The target was a transposase IS4-like domain-containing protein from bacteria, or possibly one domain of it.

Target sequence: MNYLKLNRFSHHLQVSFNRLNVICRSLYKLYAPDGLKHRKNVDQTKLPDSSILAMLIWQTEIGIESQRRFCKFFVGLSHSRFNRRARMLLPLIRCIRQGWNQEVKVGGELLIIDSFPIPVCQPVRNYHVKIFRGIADIGYKATKKIYYYGFKVHAIVSDDGYLLDYAVTKASVHDAKETVELMINAHPINHYLLGDEGYLGKDLAAKLKRMGYVLWTPYRKNMRGAKKHNDHQLMAIRRTIESDFSLLSYYNAENNRARSLVGFQQRLEIAILAYNMAYCLERFN

The starting design was a 64-residue helical minibinder: MPSALIFLVQLVLEGPDEDDPEFDALMDELFDDYEDFRRTGDEDDEEELRDDFRRRFDDFRRRR

A model of the two together, with the target as the first chain:
Amino acid sequence: MNYLKLNRFSHHLQVSFNRLNVICRSLYKLYAPDGLKHRKNVDQTKLPDSSILAMLIWQTEIGIESQRRFCKFFVGLSHSRFNRRARMLLPLIRCIRQGWNQEVKVGGELLIIDSFPIPVCQPVRNYHVKIFRGIADIGYKATKKIYYYGFKVHAIVSDDGYLLDYAVTKASVHDAKETVELMINAHPINHYLLGDEGYLGKDLAAKLKRMGYVLWTPYRKNMRGAKKHNDHQLMAIRRTIESDFSLLSYYNAENNRARSLVGFQQRLEIAILAYNMAYCLERFN
Amino acid sequence: MPSALIFLVQLVLEGPDEDDPEFDALMDELFDDYEDFRRTGDEDDEEELRDDFRRRFDDFRRRR
């Protein structure tokens, strides 16, 4: 069994857990909020916060979905304690992601906006589930032609695959409704934003233009000038976000089994951080 | 070229797989220098900082 523990991470990211520990210790020193670092009883913990962070990242890289199984083989804490520690680190993970974003010099002028669903229960239970009442709802997953209960993640991603920022809404929220707020919060330097037909609209385009952004979406086939407007290169670039979302699923972004909002947020944030770190390591390797 | 932070992370990945307190101490020094650069440094100095990090890392590696 030690073969799987020893080699899995290094084959996937070409790093050992010891090197990941060094990275996470340094990121903790640089980015951890003072309230986290100096909390009551922090010196009585079995494992440092930086080691918990390293384990969270390592878990996403080696693909062990079960928190209970991961804790049994790789962590010296109970499943309950590990999950509690993971939730405590949410502010740290967010600070690291935000600091990492400032250091990544994303090239090009093009951003892509799209969304993906996060179902939180099996479809047969969509109308009977009790978790997340009042904050999740029913949406439609067009690619699978099914309804789901859960959330929608709206993301802006560079044309070479870096996830700049995201927002979570109820599953029923239309993509166009969240776009302006996401761009305000992300405040990217990129000037062009590509979206699918779901973002088509004069009001959205006008709002984004006043903010300094040019929105491009394909026209529907029956619209005047669609053939000329629907540039094949822009359509191909826009579609690359589907590959980025597919990669995010390997980090369990879509398979989020948390039962609390904070747990949900922590698992999503660690998945995005691991995805973005892997982007940088692959790009410069 | 990557930013100085990403460059340091890449240097950690080039380091030893086993526990090495001397390596850890080196990386602590380099990350401290990065933090000082971020607080007070001129952006034009970033290339020089990366070169210094590479030189100190390579010196460590030669002693191994």
């Amino acid at each position: 069994m030690n073969y799987l523990k020893l080699n899995r991470f290094s084959h996937h990211l070409q790093v050992s857990f010891n090197r990941l520990n060094v990275i996470c210790r340094s990121l903790y020193k640089l980015y951890a909020p003072d309230g986290l670092k100096h909390r009551k009883n922090v010196d009585q913990t079995k494992l440092p916060d930086s080691s918990i962070l390293a384990m969270l990242i390592w878990q996403t890289e080696i693909g062990i979905e079960s928190q209970r199984r991961f804790c049994k083989f790789f962590v010296g804490l109970s499943h309950s304690r590990f999950n509690r520690r993971a939730r405590m680190l949410l502010p740290l993970i967010r600070c690291i992601r935000q600091g990492w974003n400032q250091e990544v010099k994303v090239g090009g002028e093009l951003l892509i906006i799209d969304s993906f669903p996060i179902p939180v229960c099996q479809p047969v239970r969509n109308y009977h589930v009790k978790i997340f009442r009042g904050i999740a709802d029913i949406g439609y997953k067009a690619t699978k032609k099914i309804y789901y209960y859960g959330f929608k993640v709206h993301a802006i991603v560079s044309d070479d695959g870096y996830l700049l920022d995201y927002a979570v809404t109820k599953a029923s929220v239309h993509d166009a409704k969240e776009t302006v707020e996401l761009m305000i919060n992300a405040h990217p330097i990129n000037h062009y934003l590509l979206g699918d037909e779901g973002y088509l609209g004069k009001d959205l385009a006008a709002k984004l233009k006043r903010m300094g952004y040019v929105l491009w979406t394909p026209y529907r086939k029956n619209m005047r000038g669609a053939k000329k407007h629907n540039d094949h290169q822009l359509m191909a670039i826009r579609r690359t976000i589907e590959s980025d979302f597919s990669l995010l699923s390997y980090y369990n972004a879509e398979n989020n089994r948390a039962r609390s909002l904070v747990g949900f947020q922590q698992r999503l944030e660690i998945a995005i951080l691991a995805y973005n770190m892997a982007y940088c390591l692959e790009r410069f390797n | 070229m990557p930013s100085a932070l990403i460059f340091l992370v890449q240097l950690v990945l080039e380091g030893p797989d086993e526990d090495d307190p001397e390596f850890d101490a080196l990386m602590d020094e380099l990350f401290d220098d990065y933090e000082d650069f971020r607080r007070t440094g001129d952006e034009d100095d970033e290339e020089e900082l990366r070169d210094d990090f590479r030189r100190r890392f390579d010196d460590f590696r030669r002693r191994r």

The site was mostly helical, spanning target residues V15 to Y31, W100 to K105, and C280 to N285. All structures were computed, and every verdict on binding reflects a predicted score for the interface, not a measurement. Each candidate was compared with its parent, the best design so far. Mutations always refer to the binder.

## Candidate 1: V9→I, D28→E

In helix 1, V9 packed against target I23 and W100; in helix 2, D28 formed a salt bridge with target R25. Predicted affinity decreased. I9 additionally reached target L281, but E28 found no steady partner, so the lost bridge may have outweighed the extra packing.

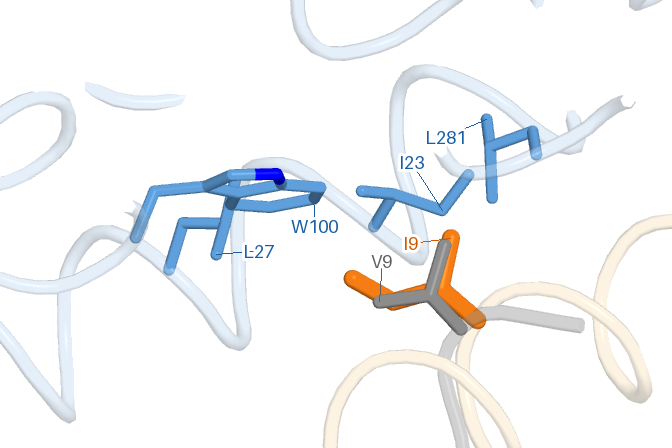
V9→I near target I23, L27, W100 and L281, with the old side chain gray, the new orange and the target blue. Here and below, any dashes link polar atoms that lie close in one sampled model; the text counts only contacts that most of the models share.

## Candidate 2: L5→R, I6→E

In helix 1, L5 touched target Y31 and E103, and I6 touched target W100, V104 and C280. The pair was predicted to be severely damaging. No reliable binding arrangement emerged, probably because burying charges against a largely nonpolar surface is costly.

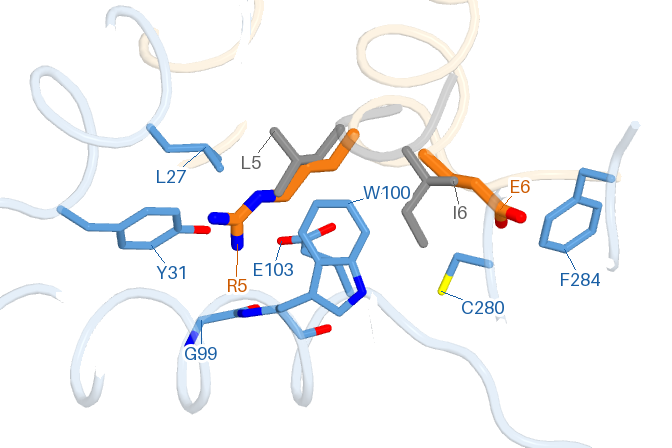
L5→R and I6→E, overlaid on the parent's pose, near target Y31, W100, E103 and C280.

## Candidate 3: L13→I, F31→L

L13, in helix 1, packed against target V15, I23 and L281 and hydrogen-bonded through the backbone to R19. F31, in helix 2, rested on target S26. Computed binding held level. I13 kept only R19 and L281, while L31 added target K29 and L30, perhaps compensating.

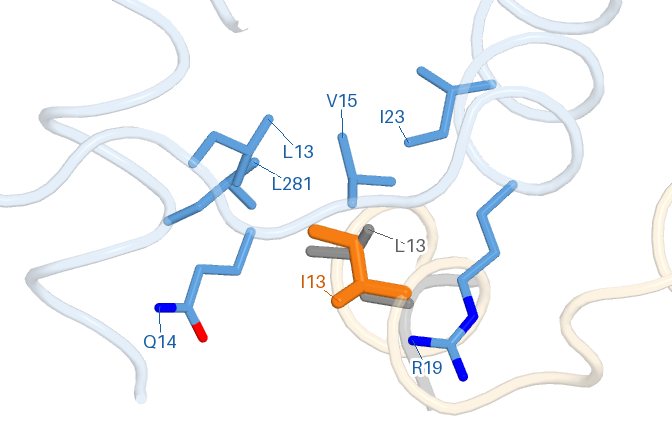
L13→I near target V15, R19, I23 and L281.

## Candidate 4: S3→K, L13→T

S3, in the opening loop, hydrogen-bonded to target E103; L13 again contacted target V15, R19, I23 and L281. These mutations were predicted to be tolerated, leaving the parent in place. K3 lay against target E103 and K105, and T13 retained V15 and the R19 backbone bond. New contacts, including binder Q10 with target L281, may have offset the losses.

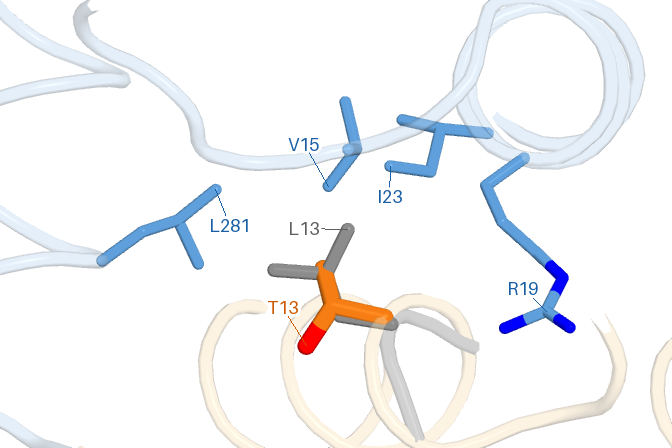
L13→T near target V15, R19, I23 and L281.

## Candidate 5: A4→V, E35→D

A4, in helix 1, had no steady target contact, while E35, in helix 2, touched target L30. The candidate was superior by the score and became the parent. The mutated residues' contacts were unchanged and did not explain this. Elsewhere, binder D24 bridged to target R25, and binder E46 no longer lay near the like-charged target E103, possibly easing repulsion.

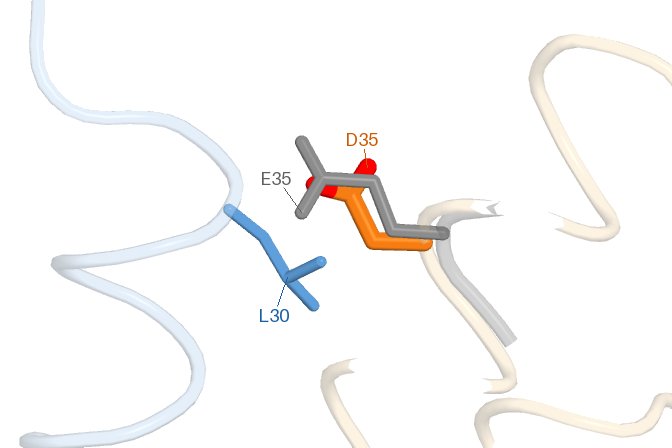
E35→D beside target L30.

## Candidate 6: D17→P, Y34→F

Loop residue D17 made a backbone hydrogen bond with target N18. Y34, in helix 2, packed on target L30 and hydrogen-bonded to E103. Predicted affinity stayed about the same. P17 made backbone bonds with target S16 and N18, and F34 kept L30, suggesting that the tyrosine hydroxyl was dispensable.

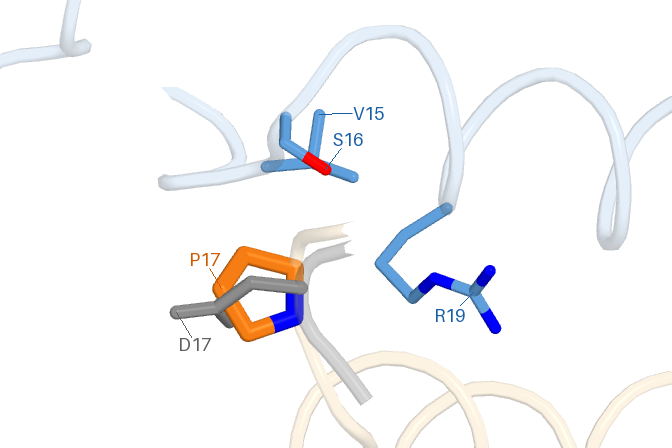
D17→P near target V15, S16 and R19.

## Candidate 7: M27→S, E46→V

M27, in helix 2, covered target V22, and E46, in helix 3, now paired with target K105. Computed binding went down. S27 only grazed target V22 and S26, and V46 made no lasting contact. Lost packing, the lost salt bridge or both could have been responsible.

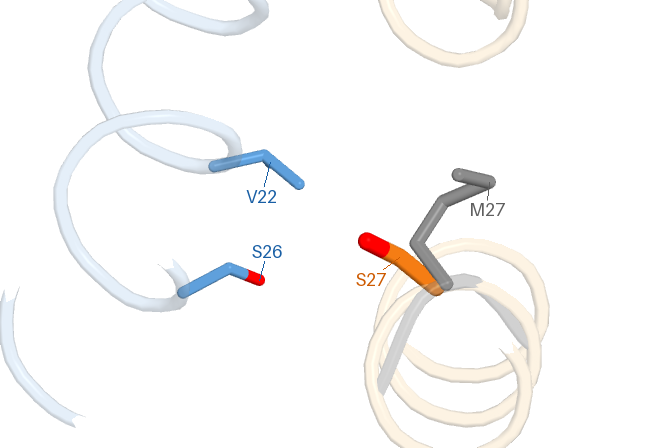
M27→S near target V22 and S26.

## Candidate 8: M1→P, D19→P

Both loop residues made only glancing contact, M1 with target F284 and D19 with target N18. The substitutions were predicted to be advantageous and were carried forward. P1 remained peripheral, but P19 settled against N18. Binder D28 also gained a bridge to target K29, while binder D24 lost its own. Proline restricts backbone motion and may have steadied either loop.

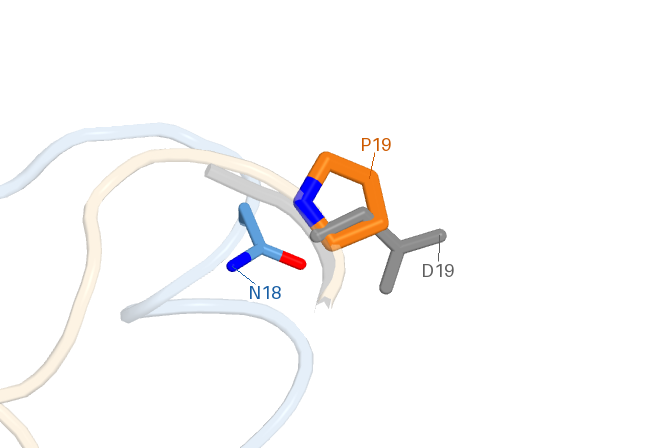
D19→P beside target N18.

## Candidate 9: L5→H, E46→Y

L5 nestled against target Y31, W100 and E103, and E46 bridged to target K105. Predicted affinity decreased sharply. H5 hydrogen-bonded to target S26 and touched L30, W100 and E103, while Y46 had no steady partner. Binder V9 and L13 both lost target L281, suggesting that helix 1 had been displaced.

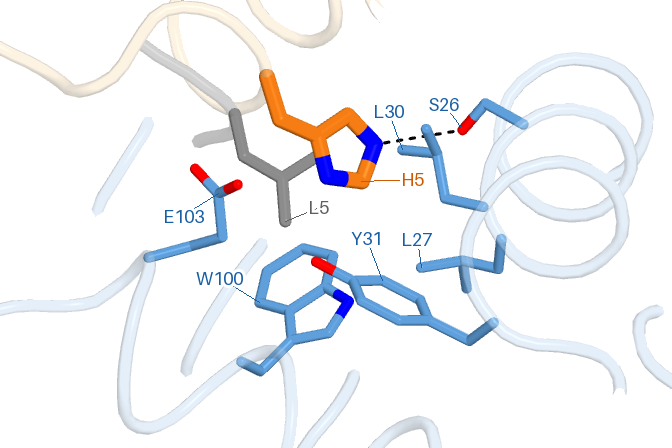
L5→H near target S26, L30, Y31, W100 and E103.

## Candidate 10: P2→A, L5→Y

Loop residue P2 packed against target F284, and L5 against target Y31, W100 and E103. This candidate was inferior by the score. A2 lost its contact. Y5 traded Y31 for target L27 and L30, but binder I6 and V9 lost target W100, as though the larger ring had crowded them off.

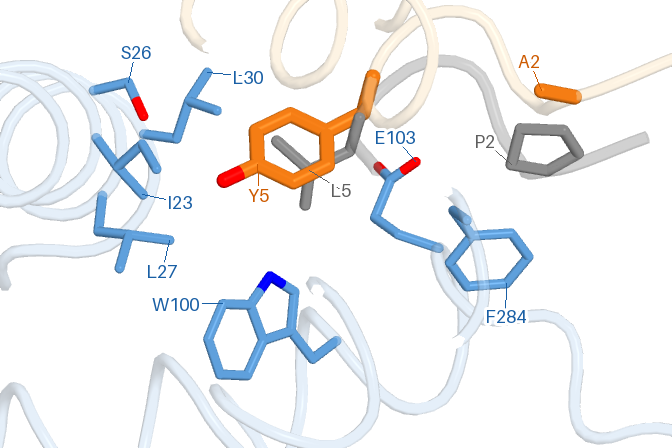
L5→Y and P2→A near target L27, L30, W100, E103 and F284.

## Candidate 11: L26→F, Y34→F

L26, in helix 2, had no steady target contact; Y34 touched target L30 and hydrogen-bonded to E103. Computed binding barely moved, and the parent was retained. F26 stayed off the target and F34 kept L30, again suggesting that the hydroxyl contributed little.

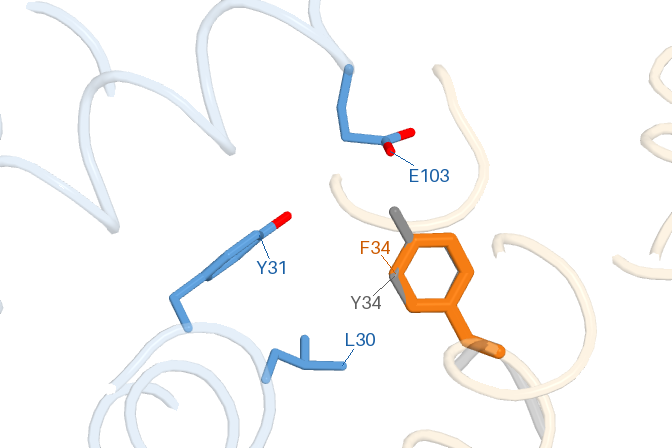
Y34→F near target L30, Y31 and E103.

## Candidate 12: P19→L, F31→Y

P19 rested on target N18, and F31 on target S26 and L30. Predicted affinity decreased greatly. Both replacements kept those partners, and although binder L13 lost target I23, the contacts hardly explained so large a drop. A looser loop or a poorly accommodated hydroxyl might have contributed.

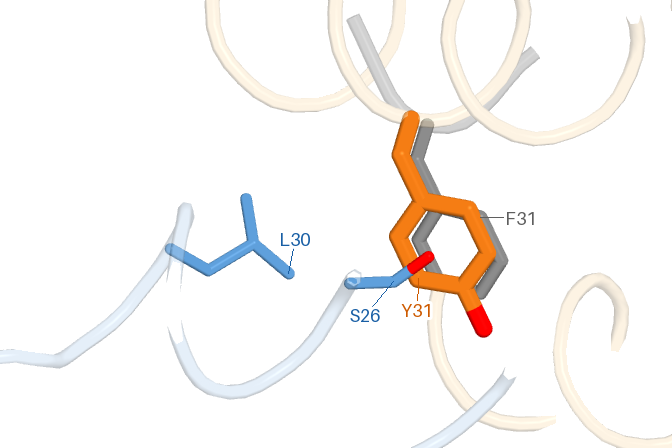
F31→Y near target S26 and L30.

## Candidate 13: L5→S, D28→S

L5 contacted target Y31, W100 and E103, while D28 bridged to target R25 and K29. The pair was predicted to be highly damaging, and the binder could not be placed reliably. Serine offers neither leucine's nonpolar bulk nor aspartate's charge, so both helices probably lost support.

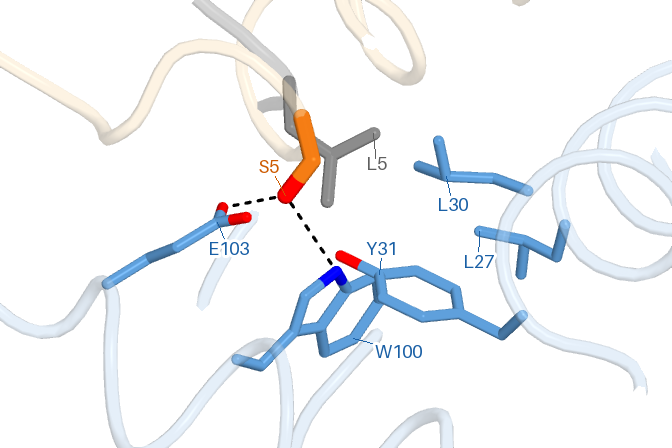
L5→S near target L27, L30, Y31, W100 and E103.

## Candidate 14: S3→P, Y34→F

S3 and Y34 each hydrogen-bonded to target E103, S3 to its backbone; Y34 also touched target L30. Computed binding went up, making this the new parent. P3 packed against target E103, V104 and F284, and F34 against L30 and E103. Broader packing may have outweighed the lost hydrogen bonds. Y34→F had appeared in neutral pairs before, but neither mutation was tested alone.

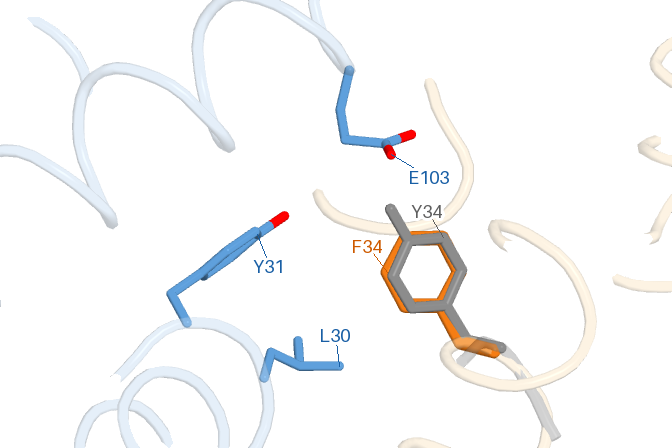
Y34→F near target L30, Y31 and E103.

## Candidate 15: L5→F, D35→F

L5 lay against target W100 and E103, and D35 against target L30. By the score, the result was far inferior. F5 added target L27 and F35 kept L30, but binder F31 and F34 lost L30, and binder P3 lost target E103. The added rings probably disturbed their neighbours' fit.

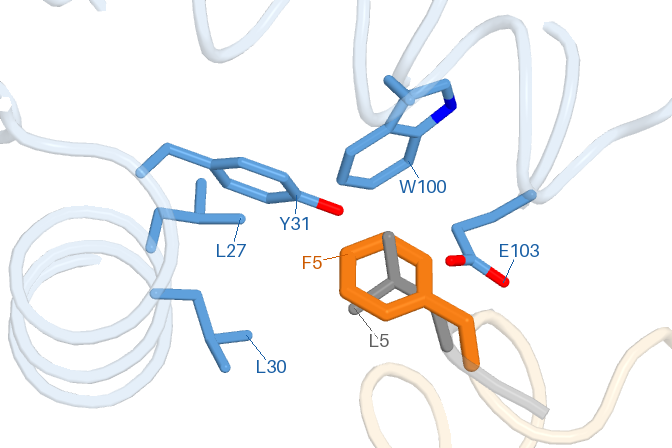
L5→F near target L27, L30, W100 and E103.

## Candidate 16: I6→V, E47→D

I6 packed against target W100, V104, C280 and F284; E47, in helix 3, had no steady target contact. The changes were predicted to be tolerated but were not kept. V6 retained W100 and C280, which apparently sufficed, and D47 stayed off the interface.

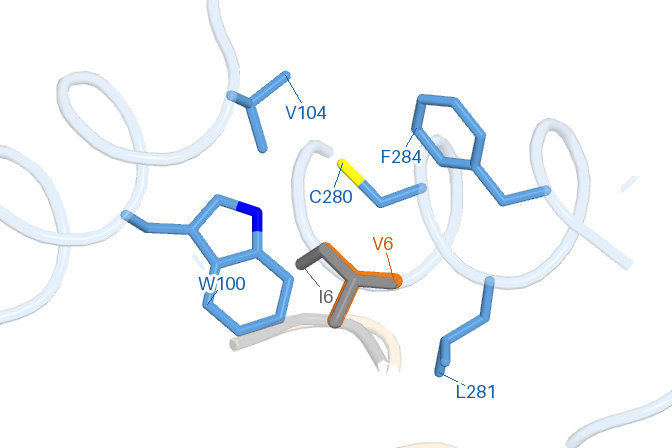
I6→V near target W100, V104, C280, L281 and F284.

## The overall result

Candidate 14 was the best design, carrying M1→P, S3→P, A4→V, D19→P, Y34→F and E35→D. It was far superior to the start by the score, with a confidently predicted interface.

Final sequence: PPPVLIFLVQLVLEGPDEPDPEFDALMDELFDDFDDFRRTGDEDDEEELRDDFRRRFDDFRRRR

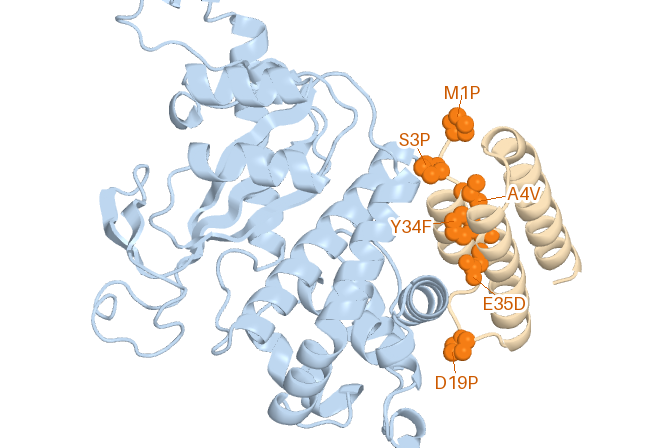
The final complex, with the target pale blue, the binder pale orange and side chains differing from the start as orange spheres.

## What the predictions favored

Because mutations came in pairs, these preferences are inferences. The predictions favored compact nonpolar side chains on binder helix 1, with L5, I6, V9, V12 and L13 covering the patch around target I23, W100, C280 and L281. Every candidate replacing L5 fared worse, whereas position 6 accepted valine and position 13 accepted isoleucine or threonine.

On binder helix 2, they favored nonpolar M27, F31 and F34 along target V22, S26 and L30, with aspartate at 28 facing target R25 and K29. In the binder's loops, they favored prolines at 2 and 3 beside target F284, and at 19 beside target N18.

The changes to avoid were charged, polar or aromatic residues at binder position 5 and, more tentatively, charge at 6, serine at 27, tyrosine at 31, phenylalanine at 35 and loss of the aspartate at 28.